Side-chain changes in an antibody Fv modelled against an aminoglycoside phosphotransferase domain-containing protein

The starting design was an antibody Fv directed at an aminoglycoside phosphotransferase domain-containing protein from a Dehalococcoidia bacterium. All structures and binding effects described here were predicted by computation, and none was measured.

Target sequence: MGINEHPRTKRLANLMGRYPVSWLRIDRGYIPAEWWVVRFDDGSSAFAKIGTTLDTSEWLRFKHRMYSQTTASWLPKLLGWDDDGDTPILALEDLSGAHWPPPWGRHHI

Starting design: VH: QVQLVQSGSELKKPGASVKVSCKASGYTFIERSIHWVRQAPGQGLEWMGWIAAYSGYTTYADDFKGRFVFSLDTSVSTAYLQISSLKAEDTAVYYCARLDKDLKEFVYWGQGTLVTVSS VL: DIVMTQSPLSLPVTPGEPASISCKSSQSRLRYRNAPRSVAWYLQKPGQSPQLLIYWNDDRASGVPDRFSGSGSGTDFTLKISRVEAEDVGVYYCKQYFGTYAFGQGTKLEIK

This is the structural model for those sequences.
């Protein structure tokens, strides 16, 4: 257990089959859920959303249902879902470098 | 101290239903999910799924989709496992369990409830 | 789903001697060089609920004696008891989490 290791590194590694090597927090102001762009040891990346409260966890469960039912080309692909009943993690395709942001693109992540 | 206290043993006939209770104390009940684990006589542990105490959202292991239903009564901090259309093969000890917040492992277990199904 | 395969399934041991229990995961993603070591070990003593011994492959739970140690990598994991005592009798389970929880079949440790 390293000093600099994000507390969800092991769990996301299990989910993705790739080891997280960097975590970039995406600050959404007053949003209690955690939002991260994660880079992996194979050079790939993912966008991770993590429920940190009861309400945001239920919101993520709803979002997961939406992504699992929809495979539209303009939506991020569902890469993974890990829900231990306490802290859900939703992993999506990282489109942060591909999105054109104005005005709502900067809030997409 | 976190405690999970389960209802007593049950003797049932095939085709009946049973409802096992798991009363939690020592923490804020709605903050943690309750997991259920089966152990048939002389057999190993088998994870059945969990229920979120906040919302009633459930996840079932594939082998337990159908006759096994998790539910809650949050007013008494209690989770339930209901098994319908009981079969002899449902004879087992049923445990409720909770993950430790930090370890993410099953640290807290009920004492187990033996359900016996025989004609 | 992950299948966790334990060996041996029965382990008679003379008190004071070491014991070793093997656990193999069917999860192929564990072959990545930095793959996480999410294996836990539980002991179920006769007539009791399971209790956590080892988590994250090699970390001892609170109150677990240092004669218990876990190790392994990839798909192969081991629980070792350096000197078996009478109180160690019971069934040992490895367990892995990957979206679902998979327990091994159990290894029954007995005193010869």
């Amino acid at each position: 257990m390293g000093i600099n290791e994000h507390p969800r590194t092991k769990r996301l590694a299990n989910l993705m089959g790739r080891y997280p090597v960097s975590w970039l927090r995406i600050d959404r102001g007053y949003i209690p859920a955690e939002w991260w762009v994660v880079r992996f040891d194979d050079g790939s990346s993912a966008f991770a959303k993590i429920g940190t409260t009861l309400d945001t966890s239920e919101w993520l469960r709803f979002k997961h249902r939406m992504y699992s039912q929809t495979t539209a080309s303009w939506l991020p692909k569902l890469l993974g879902w890990d829900d231990d009943g306490d802290t859900p993690i939703l992993a999506l395709e990282d489109l942060s470098g591909a999105h054109w942001p104005p005005p709502w693109g900067r809030h997409h992540i | 101290q976190v405690q999970l206290v389960q209802s007593g043993s049950e003797l049932k006939k095939p085709g009946a239903s049973v409802k096992v209770s798991c009363k939690a104390s020592g923490y804020t009940f709605i903050e943690r999910s309750i997991h259920w684990v089966r152990q048939a006589p002389g057999q190993g542990l088998e994870w059945m799924g969990w229920i979120a105490a906040y919302s009633g959202y459930t996840t079932y292991a594939d082998d337990f989709k159908g006759r096994f239903v998790f539910s809650l009564d949050t007013s008494v901090s209690t989770a339930y496992l209901q098994i319908s259309s009981l079969k002899a093969e449902d004879t087992a000890v049923y445990y409720c369990a909770r993950l430790d917040k930090d370890l993410k492992e099953f640290v807290y277990w009920g004492q187990g409830t033996l359900v016996t199904v025989s004609s | 789903d992950i299948v966790m395969t334990q060996s041996p399934l029965s382990l008679p041991v003379t008190p004071g001697e070491p014991a070793s229990i093997s656990c193999k995961s069917s999860q192929s993603r564990l072959r990545y060089r930095n793959a996480p070591r999410s294996v836990a070990w539980y002991l179920q003593k006769p007539g009791q609920s399971p209790q956590l011994l080892i988590y994250w492959n090699d970390d001892r739970a609170s109150g677990v004696p240092d004669r218990f140690s876990g190790s392994g990598s990839g798909t192969d994991f081991t629980l070792k008891i350096s000197r078996v005592e009478a109180e160690d009798v019971g069934v040992y389970y490895c367990k892995q989490y990957f979206g679902t929880y998979a327990f091994g079949q159990g290894t029954k440790l007995e005193i010869k």

Numbering is sequential along each chain; antibody residues are marked heavy or light, and unmarked residues belong to the target. The heavy chain gathered around the target's acidic loop, D83 to D86, while its CDR-H2 reached the helical residues L54, E58 and R61. The light chain lay along K10 to Y19 and also contacted D82. Each step altered the best design so far, termed the parent sequence.

Step 1. Heavy E31S + heavy S33K + light F98L were introduced together. Heavy E31 had grazed L54 and D86, heavy S33 had hydrogen-bonded to G85 and D86, and light F98 had rested on N14 and L15. Predicted binding came out far weaker than for the parent sequence, which was retained. No reliable pose emerged. Lysine may have crowded the acidic loop despite its complementary charge, but its effect was not isolated.

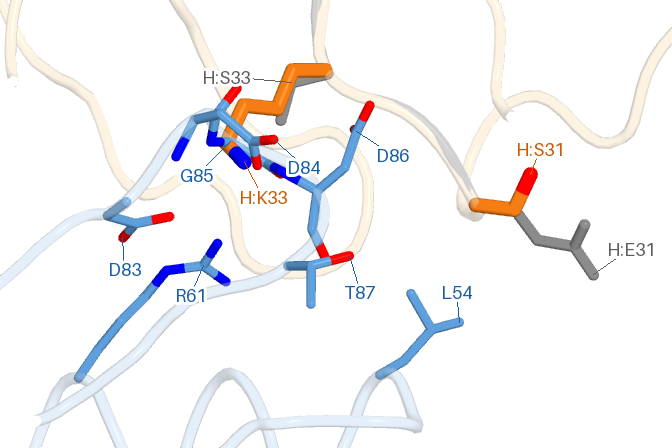
Heavy S33K + heavy E31S are overlaid on the earlier pose near L54 and D83 to T87, with old side chains gray, new ones orange and target residues blue. The close-ups each come from a single predicted structure, whose polar contacts are dashed; the text follows the consensus of the predictions, so the two can differ.

Step 2. Heavy S33Y + heavy W50K + light F98N replaced the serine against G85, the tryptophan covering D83 to G85, and the phenylalanine on N14 and L15. The expectation from modelling was greatly weakened binding, and the changes were dropped. The variant could not be placed with confidence. Added bulk beside G85 and the loss of two aromatic surfaces were each plausible causes.

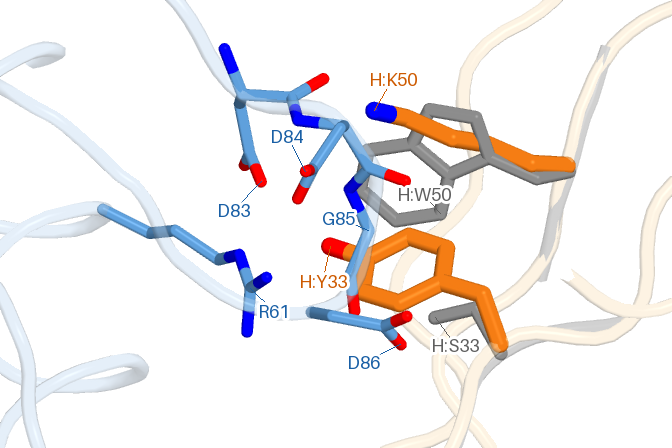
Heavy S33Y + heavy W50K are overlaid on the earlier pose near R61 and D83 to D86.

Step 3. Heavy Y54R replaced a CDR-H2 tyrosine that lay against L54, D55 and E58 and hydrogen-bonded to D55. According to the model, the change likely diminished binding, and it was not kept. Arginine retained L54 and formed a salt bridge with D55 but lost E58. Elsewhere, light L30 met N14, and light R29 lost its hydrogen bond to the L15 backbone. The salt bridge perhaps failed to repay the cost of ordering and desolvating a long, charged side chain.

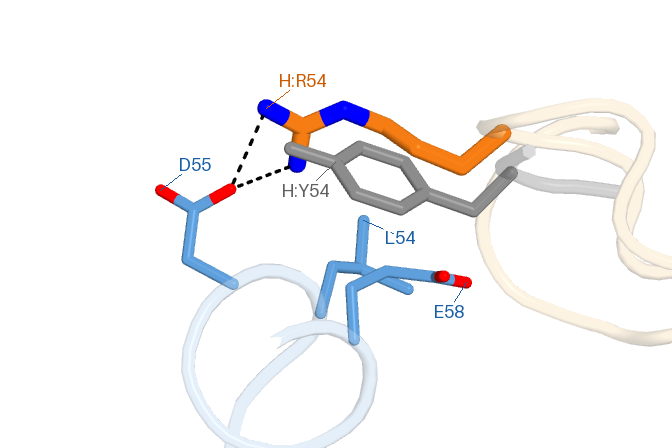
Heavy Y54R is shown with L54, D55 and E58.

Step 4. Heavy I30T put a smaller, polar residue where isoleucine had leaned on L54. The computed result was approximate parity with the parent sequence, which stood. Threonine only brushed L54, suggesting that this hydrophobic contact contributed little.

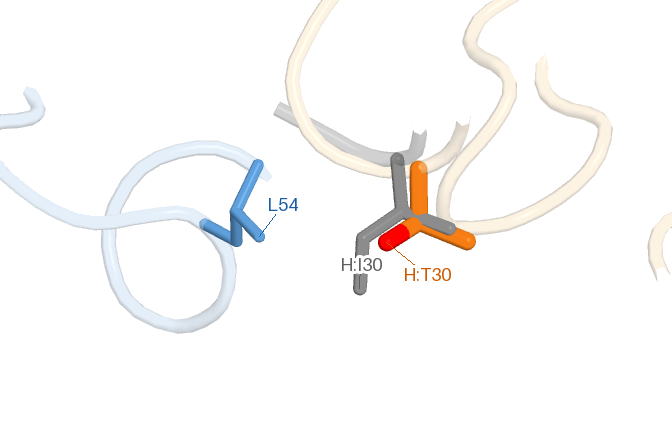
Heavy I30T is shown beside L54.

Step 5. Heavy S33D + light Y97I + light F98E changed the serine at G85 and D86, a tyrosine hydrogen-bonded to D82, and the ring on N14 and L15. Modelled binding came out far weaker, so the parent sequence remained. There was no dependable pose to inspect. Two new carboxylates near an acidic surface may have been repelled, although removal of the tyrosine could also have mattered.

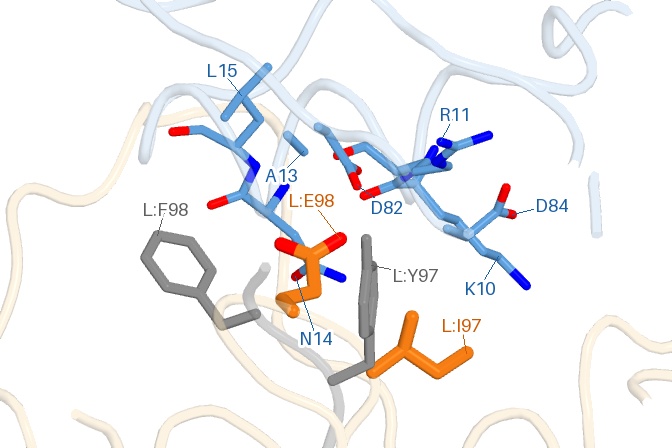
Light Y97I + light F98E are overlaid on the earlier pose near N14, L15, D82 and D84.

Step 6. Light S38T added a methyl group to a CDR-L1 serine in marginal contact with N14. It was expected to leave binding about unchanged and was not adopted. Threonine made no persistent target contact, so there had probably been little side-chain interaction to lose.

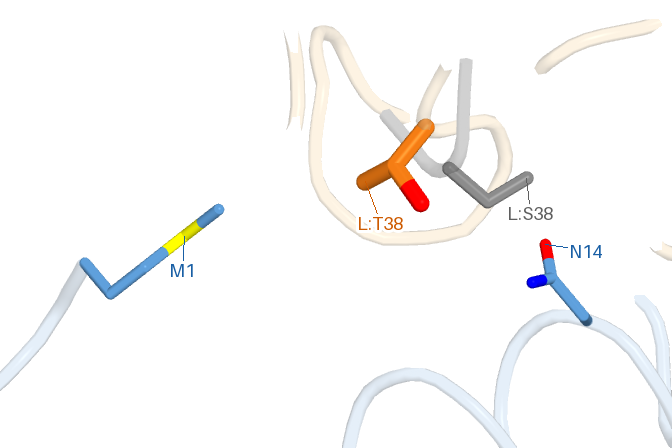
Light S38T is shown with M1 and N14.

Step 7. Light F98I exchanged the CDR-L3 ring on N14 and L15 for a branched aliphatic group. The model indicated little or no effect on binding, and the parent sequence stayed. Isoleucine merely grazed N14, and the bond from light R29 to L15 disappeared. Neither that bond nor the aromatic packing therefore seemed essential.

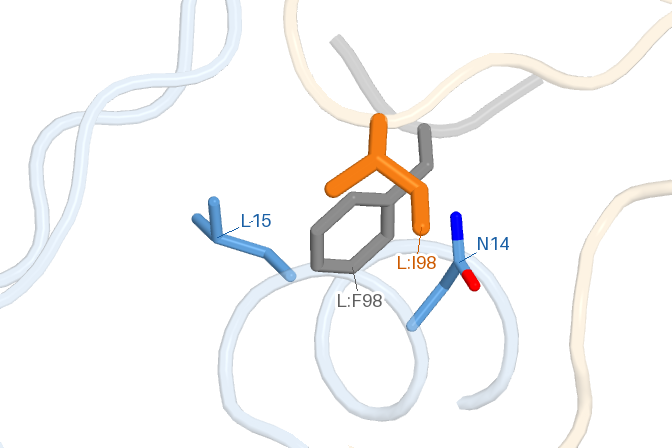
Light F98I is shown with N14 and L15.

Step 8. Heavy S33A removed the CDR-H1 hydroxyl that had bonded to the G85 backbone. The predicted result was a gain in binding, and the variant became the parent sequence. Alanine still sat against G85 and kept the backbone hydrogen bond to D86, although light R29 again released L15. A small nonpolar group may have fitted this close approach without the cost of stripping water from a hydroxyl.

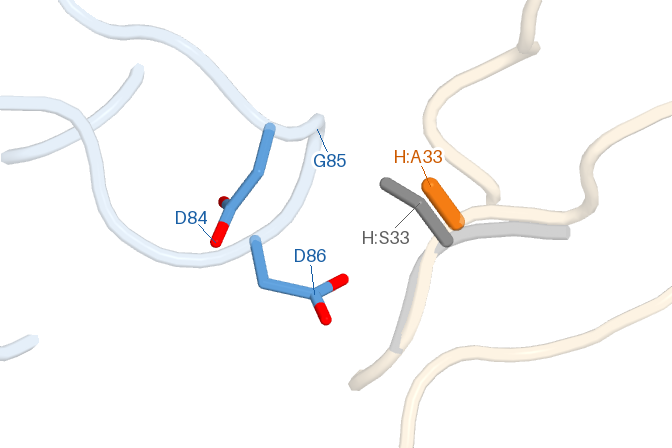
Heavy S33A is shown with D84, G85 and D86.

Step 9. Heavy L103S replaced a CDR-H3 leucine that had no lasting contact with the target. Computed binding came out stronger, and the change was carried forward. Serine made no lasting contact either, so the contacts did not explain the gain.

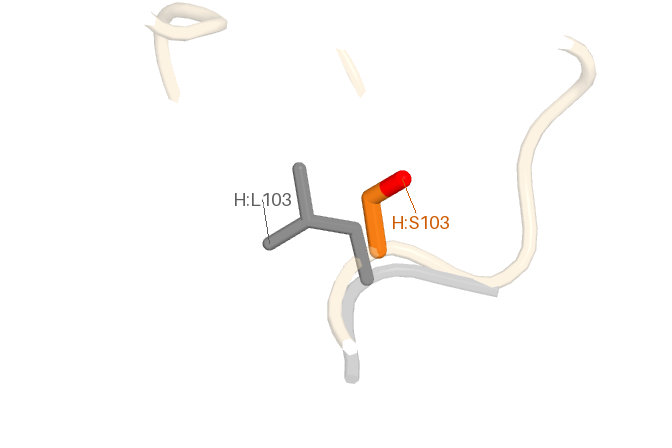
Heavy L103S is shown with no target residue near enough to draw.

Step 10. Heavy S55D replaced a serine that touched and hydrogen-bonded to E58. The change was predicted to weaken binding and was discarded. Aspartate set a negative charge beside E58, while heavy W50 lost a hydrogen bond to the D83 backbone and heavy Y54 lost its packing against D55. Trading a hydrogen-bond donor for a repelling carboxylate probably unsettled CDR-H2.

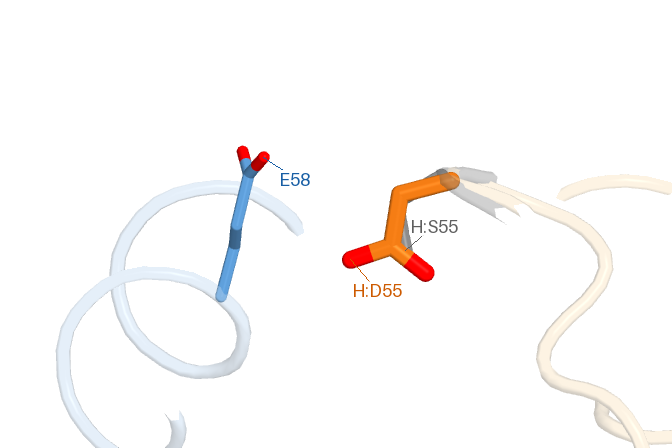
Heavy S55D is shown beside E58.

Step 11. Heavy Y54G + light A35Y + light F98Q altered the tyrosine at L54, D55 and E58, an alanine that scarcely reached G17, and the phenylalanine on N14 and L15. By the model's account the set likely enhanced binding, and all three changes entered the parent sequence. Light Y35 spread over A13, N14 and G17, and light Q98 lay against N14 and hydrogen-bonded to its backbone. Heavy G54 only skimmed L54, heavy I30 lost its packing there, and heavy W50 lost its bond to D83. A closer fit around N14 may have outweighed these losses, but no single change could be credited.

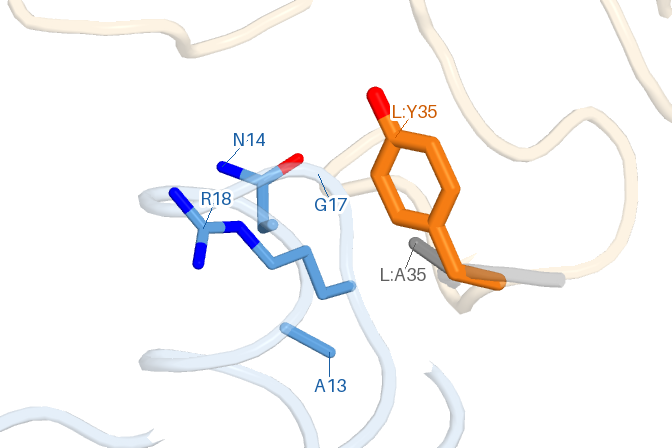
Light A35Y is shown with A13, N14, G17 and R18.

Step 12. Heavy H35R + heavy K104R + light W56D replaced a histidine bonded to the D84 backbone, a lysine salt-bridged to D84 near R11, and a tryptophan covering K10, R11 and N14. The computed result was a loss of binding strength relative to the parent sequence, which was kept. Heavy R35 preserved the backbone bond and added a salt bridge to D86, but heavy R104 lost the D84 bridge and pressed against the like-charged R11. Light D56 hardly reached K10 and N14, light Y35 left G17, and light P36 left K10 and A13. The new ion pair apparently could not offset these combined losses.

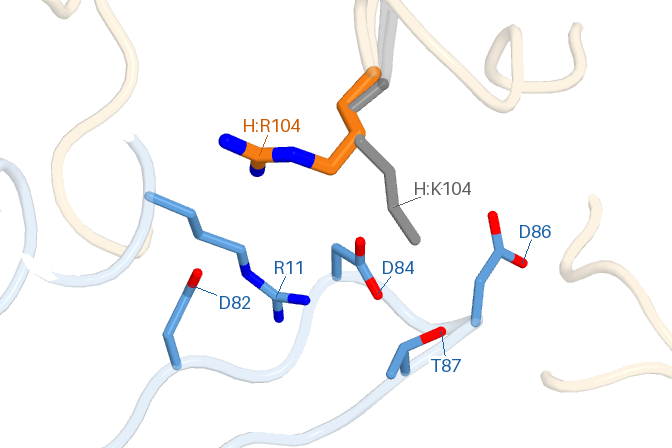
Heavy K104R is shown with R11, D82, D84, D86 and T87.

Step 13. Light Q98H replaced the glutamine that touched N14 and bonded to its backbone. Predicted binding came out about equal, and glutamine was retained. Histidine kept the hydrogen bond while resting on L15, which suggested that either donor could serve.

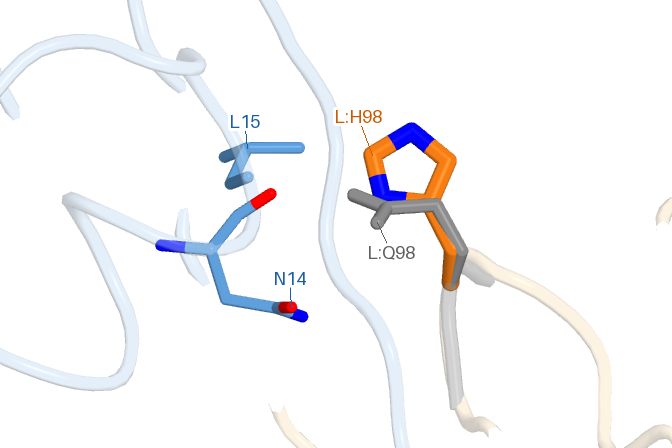
Light Q98H is shown with N14 and L15.

Step 14. Light R31N removed a CDR-L1 positive charge that had no stable partner on the target. Modelling suggested essentially unchanged binding, and the parent sequence stood. Asparagine likewise found no partner, consistent with a position outside the interface.

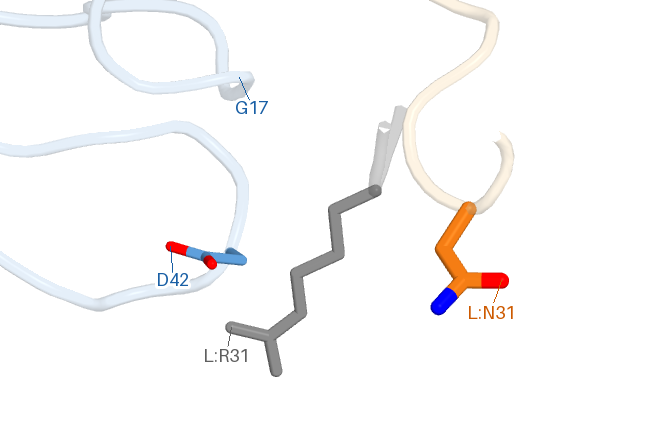
Light R31N is shown with G17 and D42.

Step 15. Light Q98E converted the amide bonded to the N14 backbone into a carboxylate. In the model this likely diminished binding, and it was set aside. Glutamate held no steady contact, and light W56 lost its packing on N14. Glutamate cannot donate that hydrogen bond, but phenylalanine and isoleucine had been tolerated without it. The charge itself, perhaps through desolvation or proximity to the acidic loop, was thus the likelier cause.

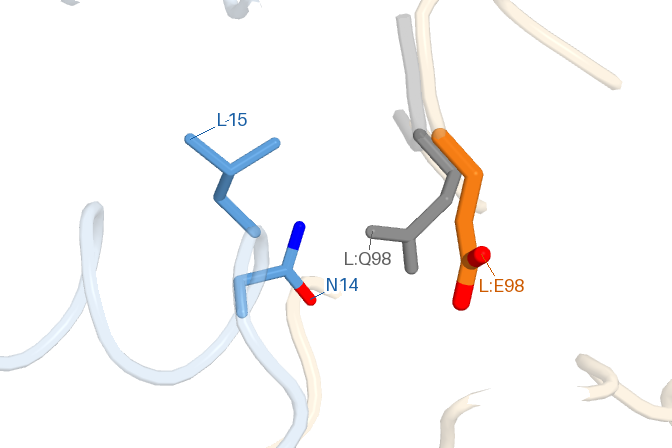
Light Q98E is shown with N14 and L15.

The best design carried heavy S33A + heavy Y54G + heavy L103S + light A35Y + light F98Q. Its interface was modelled with confidence, and its predicted binding was far better than that of the starting design.

Final design: VH: QVQLVQSGSELKKPGASVKVSCKASGYTFIERAIHWVRQAPGQGLEWMGWIAAGSGYTTYADDFKGRFVFSLDTSVSTAYLQISSLKAEDTAVYYCARLDKDSKEFVYWGQGTLVTVSS VL: DIVMTQSPLSLPVTPGEPASISCKSSQSRLRYRNYPRSVAWYLQKPGQSPQLLIYWNDDRASGVPDRFSGSGSGTDFTLKISRVEAEDVGVYYCKQYQGTYAFGQGTKLEIK

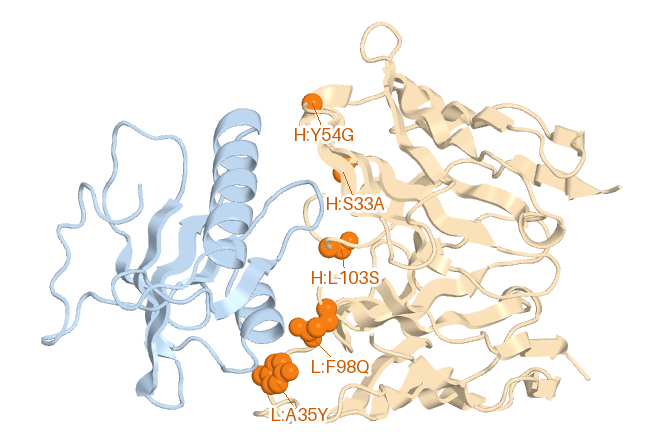
The final complex is shown with the target pale blue, the antibody pale orange and the side chains that differ from the start as orange spheres.

Overall, the predictions favored a binder that held both the acidic loop and the helix around N14. At the loop, they favored a small alanine at heavy 33, supported by aromatic heavy W50, hydrophobic heavy L99, hydrogen bonds from heavy H35 and light Y97, and the salt bridge from heavy K104 to D84. At the helix, the preferred design placed broad aromatics at light 35 and 56, proline at light 36, an acid at light 59 opposite K10, and an uncharged residue such as glutamine or histidine at light 98. Heavy S55 supplied a small donor for E58, and heavy Y57 a ring against R61. Serine was preferred to leucine at heavy 103 for no evident reason.

The predictions disfavored acids at heavy 55 and light 98 and arginine at heavy 54. On the weaker evidence of combined changes, they also disfavored bulk or charge at heavy 33 and removal of the rings at heavy 50, light 56 or light 97. An added salt bridge did not ensure a predicted gain when established contacts were lost along with it.